Reshaping a minibinder for a bacterial ATP-binding protein

The target is an ATP-binding protein from the bacterial phylum Verrucomicrobiota, and the sequence here may be just one domain of it. The site is a helical surface with an adjoining loop.

The target sequence: MAATAAYTIQGTLPELSRVAALMTSFLEEQETPPAAVFAANLALEEIVTNTIKYGLFPEVHPGISITVHALADQVELVIEDEAAAFDPFAMETPDTSIPLAERQVGGLGIHLIRNMLDTFSYERSGKRNIIRLTKRFS

The starting binder, 80 residues long: RKRKRPVWKALLKLFRAVEDGASPDEIDERSDDLQSKVSDDDEDLKDIVERLAEKVKDLPNITGDDFIEIIMEVPDLLDQ

Predicted structure:
Amino acid sequence: MAATAAYTIQGTLPELSRVAALMTSFLEEQETPPAAVFAANLALEEIVTNTIKYGLFPEVHPGISITVHALADQVELVIEDEAAAFDPFAMETPDTSIPLAERQVGGLGIHLIRNMLDTFSYERSGKRNIIRLTKRFS
Amino acid sequence: RKRKRPVWKALLKLFRAVEDGASPDEIDERSDDLQSKVSDDDEDLKDIVERLAEKVKDLPNITGDDFIEIIMEVPDLLDQ
């Protein structure tokens, strides 16, 4: 059985925290395994924090849209905004072979997403950025 | 399932602190908090979280690959 929850937030960290809690409760009600709930929270926090901190928005915009699809064997997140086009997955991968103390801050979260999520993609459709991520489980 | 929420939330806070370059004291606090959420009865998870705690005390010398590798082990055990 599939279930879907959808949220729209203003781009602030308190609102991100609030929607993360709502998504977590929703996924737990759907009996989503804890590892997948963690992956969803990691993806949500990293992607939306980057949008809040670095997104270039027009003066009027609809906020950030988060859609969560809870399926029997996976979770899918769809995150949308109307900021300027920016593909976080096209960024250079940080050099993870050097000591953490020597690297610049940032990029480690996207790297973890690449390792923890099963699929991730970016699409620009008209004026919308659309990011889709999935975490499969058995 | 709600029983694992404290563990993965503490893990996410620790990861965030490391990603943001937080002070060693804050990282130690997050690491201690994570360890405190794991039941003594969950030996495999406790062992991995303790190894992660030791690794974060050596952050100047571990690589991003080492950090990610250990972190990836914890979620795999949340579902057991």

On the target, Phe38, Leu42, Leu108 and Leu112 form a hydrophobic patch, bordered by the acidic Glu45 and Glu46 and by a loop running from about Thr96 to Gly107. The binder meets this site mainly with its first and fourth helices.

Structures and outcomes alike are computed, with each effect drawn from comparing modelled interfaces rather than from measurement. Every step makes one replacement in the reference, the best design so far, which is initially the starting binder.

The first step changes the binder's phenylalanine 67 to methionine, and the variant loses to the reference on predicted affinity. Phe67, on the fourth helix, rests against the target's Leu100 and Leu108, whereas methionine only grazes Leu100. A slim, flexible chain probably fills this space less well than the ring does.

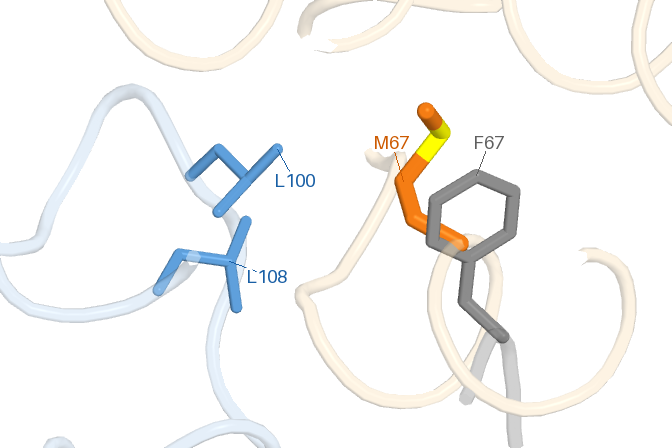
Phenylalanine 67 to methionine beside target Leu100 and Leu108, with the old side chain gray, the new one orange and target residues blue. Each close-up shows one of several predicted models, with close polar atoms joined by dashes; some don't hold up in repeat predictions, and the text doesn't count them.

Changing arginine 1 to lysine makes for an essentially unchanged binder in the prediction. At the tip of the chain, Arg1 touches the target's Glu31 and Pro34 and hydrogen bonds to the Glu31 backbone. Lysine makes no lasting contact, which suggests those interactions count for little.

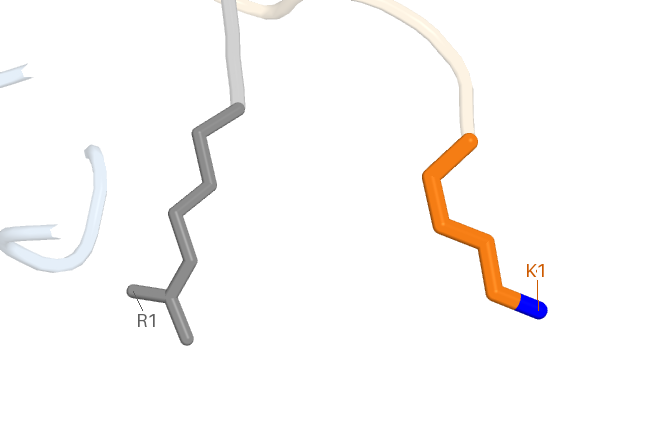
Arginine 1 to lysine, with the old binder laid onto the new pose and no target residue near enough to draw.

Per the model, changing glutamate 19 to aspartate probably enhances recognition of the target. Glu19, on the first helix, has a hydrogen bond to the backbone of the target's Gly109. Aspartate keeps it, adds bonds to the Gly106 and Leu108 backbones, nestles against both residues and forms a salt bridge with Arg103. Both acids lie near the like-charged Glu46, so the gain plausibly comes from a shorter side chain fitting closer to the target's loop. Although the binder's Phe67 slips off Leu108, this design becomes the reference.

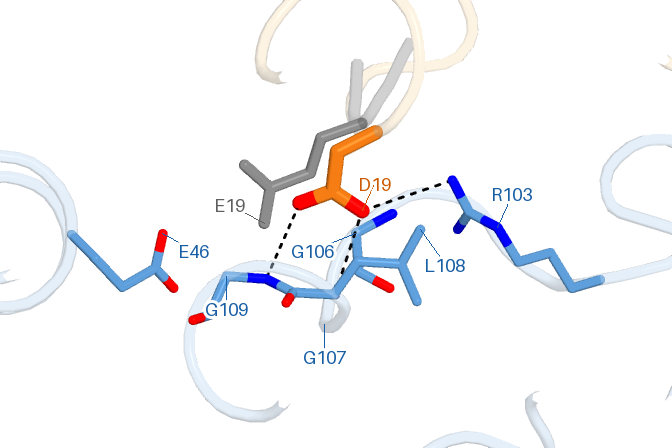
Glutamate 19 to aspartate among target Glu46, Arg103 and Gly106 through Gly109.

Next, leucine 11 to methionine lowers predicted affinity relative to the new reference. Leu11, on the first helix, leans on the target's Phe38, and methionine does not hold that contact. The binder's Trp8 also leaves the target's Thr24 and Asn41. Leucine's compact, branched shape seems to help seat this helix.

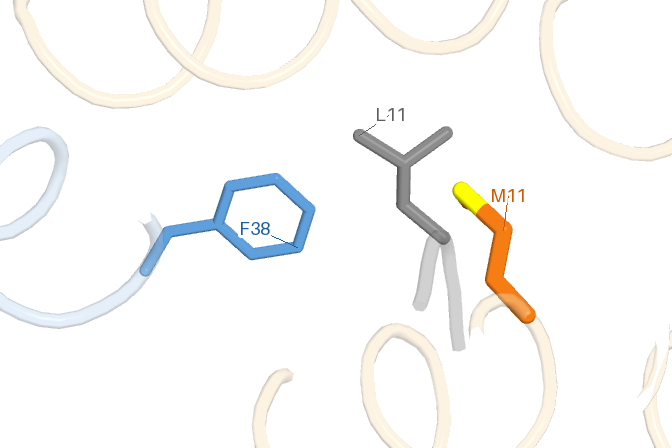
Leucine 11 to methionine next to target Phe38.

Phenylalanine 67 to tryptophan is expected to make a worse binder. Both rings touch the target's Leu100, but the binder's Gly64 loses a backbone hydrogen bond to the target's Ile98. The larger ring may nudge the two backbones apart.

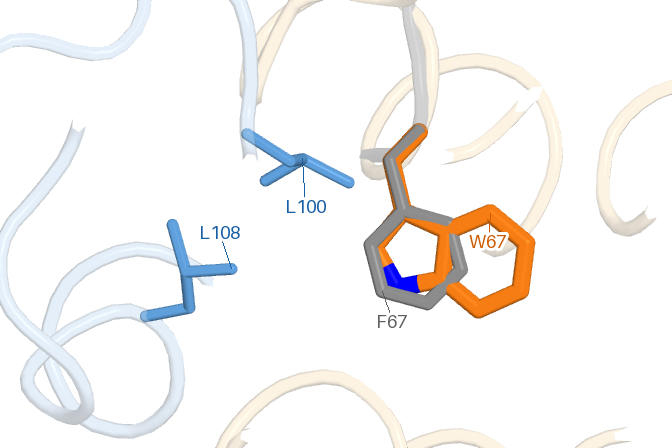
Phenylalanine 67 to tryptophan beside target Leu100 and Leu108.

In the model, lysine 4 to valine probably impairs recognition. Lys4, in the binder's opening loop, reaches the target's Pro34, and the shorter valine does not. Along the first helix, Trp8 loses Thr24 and Asn41 and Phe15 loses Leu42, so the cost may lie in a shifted helix as much as in the missing contact.

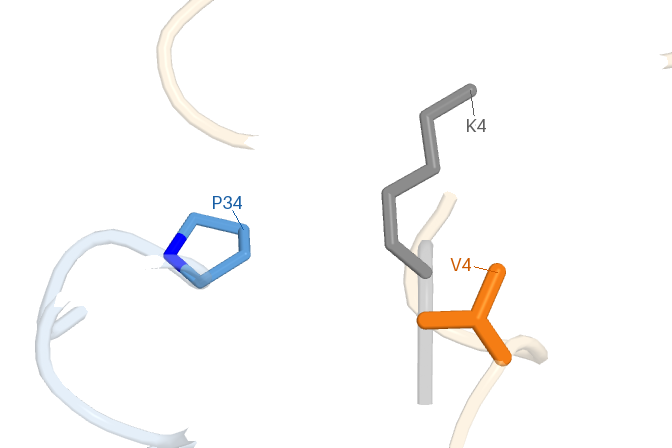
Lysine 4 to valine near target Pro34.

The leucine 59 to tyrosine variant trails the reference in computed affinity. This binder loop position touches the target's Leu100 with either side chain. New polar contacts appear elsewhere, but Lys4 leaves Pro34 and Trp8 again leaves Thr24 and Asn41. The local contacts do not explain the result, though a bulky ring might alter how the whole binder sits.

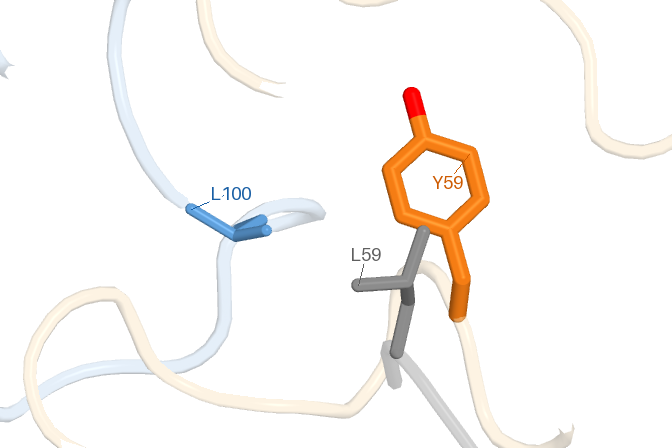
Leucine 59 to tyrosine beside target Leu100, with the old binder laid onto the new pose.

Arginine 5 to glutamine leaves predicted binding about where it was. Arg5, in the opening loop, lies against the target's Thr24 and forms a salt bridge with Glu28, and glutamine keeps neither. Exposed salt bridges compete with water and often contribute little, as appears to be true here.

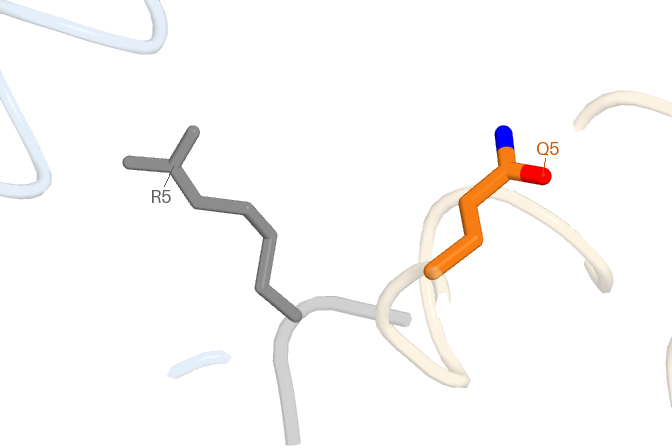
Arginine 5 to glutamine, with the old binder laid onto the new pose and no target residue in drawing range.

According to the model, leucine 59 to phenylalanine probably impairs recognition severely. Where leucine sits against the target's Leu100, phenylalanine hardly reaches it, and the binder's Lys4 and Trp8 shed the same contacts as with tyrosine. Both results suggest that this loop position accommodates leucine better than a rigid aromatic ring.

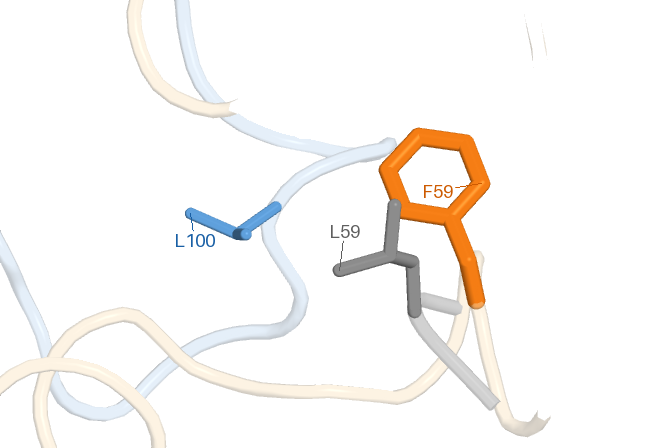
Leucine 59 to phenylalanine beside target Leu100, with the old binder laid onto the new pose.

With aspartate 19 changed to serine, the variant ties with the reference on predicted affinity. Serine still touches the target's Leu108 but gives up the Arg103 salt bridge and the hydrogen bonds. It also removes a negative charge near Glu46, which may offset those losses. Small size could therefore matter more here than any particular bond. Asp19 stays.

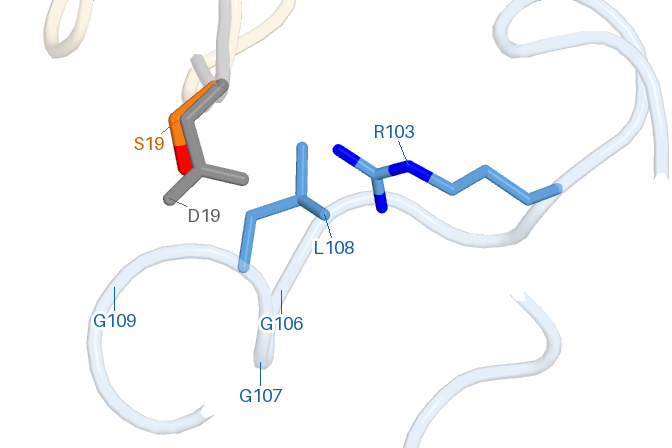
Aspartate 19 to serine among target Arg103 and Gly106 through Gly109.

Proline 60 to serine makes for a better binder in the prediction. Either residue only brushes the target's Pro99 and Ala101. The difference shows next door, where the binder's Leu59 gains backbone hydrogen bonds to Leu100 and Ala101 and settles against Ala101. Removing proline's constraining ring likely lets the two loops pair up. The reference now carries Asp19 and Ser60.

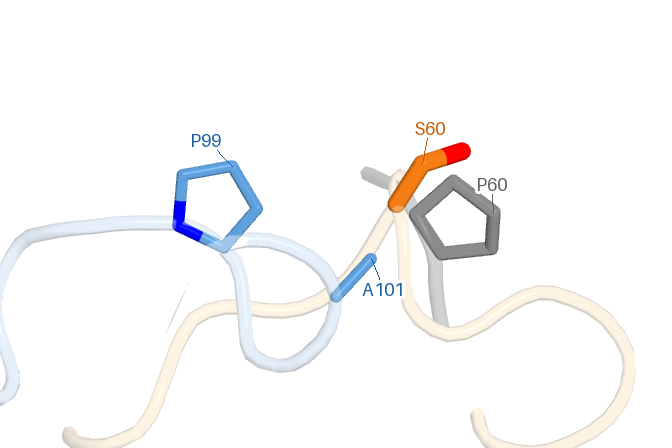
Proline 60 to serine near target Pro99 and Ala101.

The model indicates that phenylalanine 67 to tyrosine probably weakens recognition. Phe67 touches both Leu100 and Leu108 of the target again in this reference, and so does tyrosine, while the binder's Phe15 loses Leu42. The contacts offer little explanation, though a hydroxyl may be unwelcome among leucines.

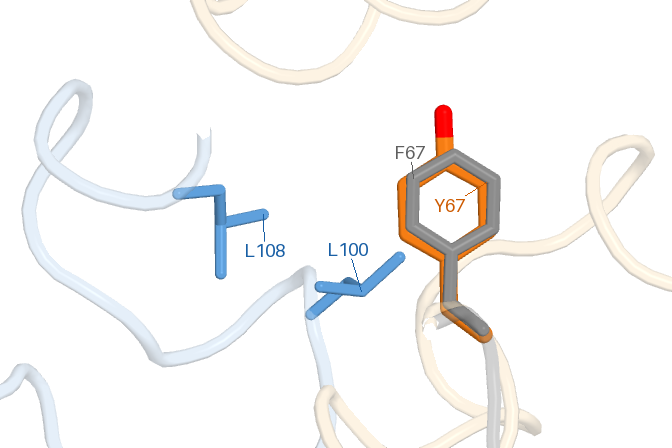
Phenylalanine 67 to tyrosine beside target Leu100 and Leu108.

The leucine 78 to asparagine variant falls far behind the reference in predicted affinity. Leu78, near the end of the fourth helix, covers the target's Pro34, and asparagine makes no stable contact. The binder's Lys4 also loses Pro34, and Met72 loses Leu112. A polar side chain that is poor at forming helices probably loosens this end of the interface.

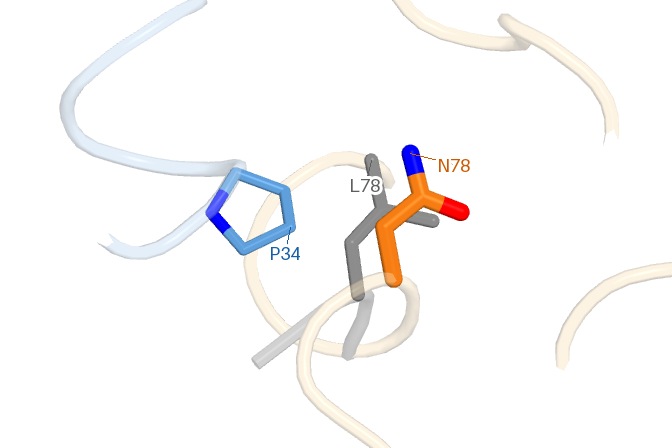
Leucine 78 to asparagine next to target Pro34.

Proline 75 to leucine yields a binder expected to do better against the target. Pro75 sits within the fourth helix, against the target's Ala35 and Phe38. Leucine keeps both and also reaches Met116, although the binder's Ile71 and Met72 lose Leu112. It likely fills the hydrophobic space more fully while restoring a helical hydrogen bond that proline cannot donate. Leu75 joins the reference.

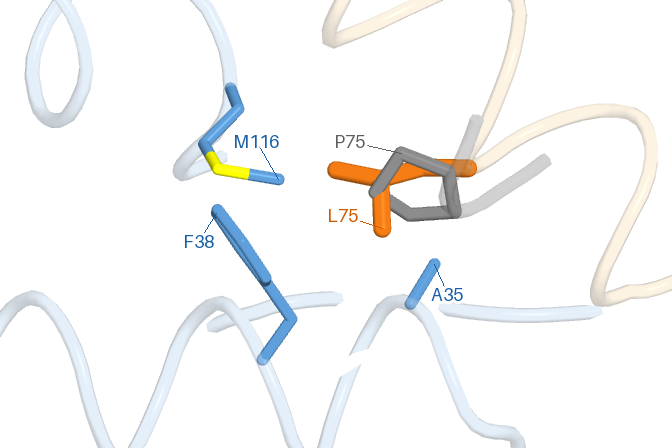
Proline 75 to leucine among target Ala35, Phe38 and Met116.

Per the model, arginine 16 to leucine probably leaves recognition intact. Arg16, on the first helix, forms salt bridges with the target's Glu45 and Glu46, while leucine simply rests on Glu45. That packing may make up for the lost charge pairing. The reference keeps arginine.

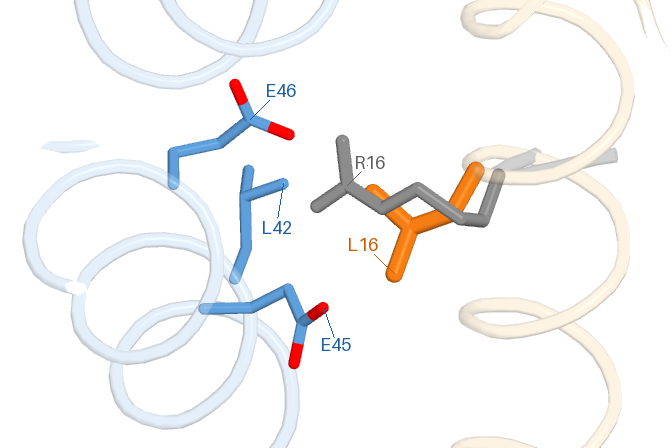
Arginine 16 to leucine near target Leu42, Glu45 and Glu46.

Leucine 11 to tyrosine loses heavily to the reference on predicted affinity. Tyrosine scarcely meets the target's Phe38, and on the binder's fourth helix Met72 loses Asn115 and Leu78 loses Pro34. As with methionine, a longer side chain seems unable to reproduce leucine's fit.

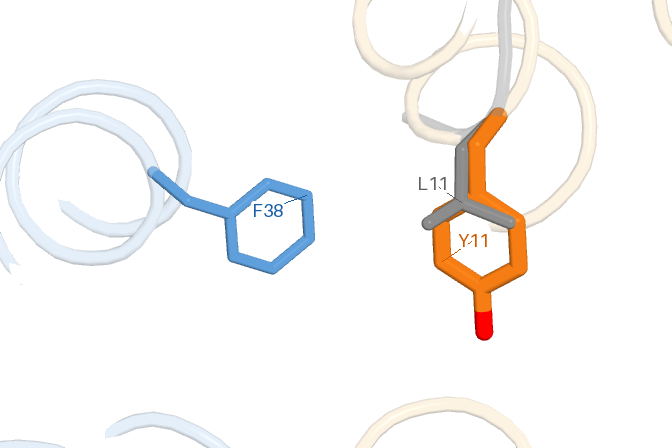
Leucine 11 to tyrosine next to target Phe38, with the old binder laid onto the new pose.

The best design overall combines glutamate 19 to aspartate, proline 60 to serine and proline 75 to leucine. It is predicted to bind far better than the starting binder, and its interface is modelled with confidence.

The final sequence: RKRKRPVWKALLKLFRAVDDGASPDEIDERSDDLQSKVSDDDEDLKDIVERLAEKVKDLSNITGDDFIEIIMEVLDLLDQ

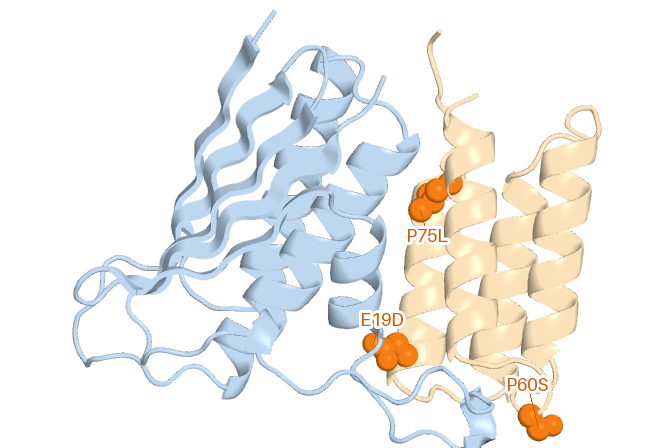
The final complex, with the target pale blue, the binder pale orange and the side chains that differ from the start as orange spheres.

The predictions favor a binder that covers this target's hydrophobic patch with closely fitting side chains. On the binder, that means leucines at 11 and 75 against the target's Phe38, leucine at 78 against Pro34, and phenylalanine at 67 against Leu100 and Leu108. Trp8, Leu12 and Phe15 also line the patch, though no step tests them. Along the target's loop, the predictions favor a short aspartate or serine at 19, and leucine at 59 followed by serine, with the binder backbone free to hydrogen bond to the target's.

The arginines at 1, 5 and 16 each appear replaceable, while lysine is preferred to valine at 4. The choices to avoid, by these predictions, are proline at 60 or 75, aromatic rings at 59, methionine or tyrosine at 11, methionine, tryptophan or tyrosine at 67, and a polar residue such as asparagine at 78.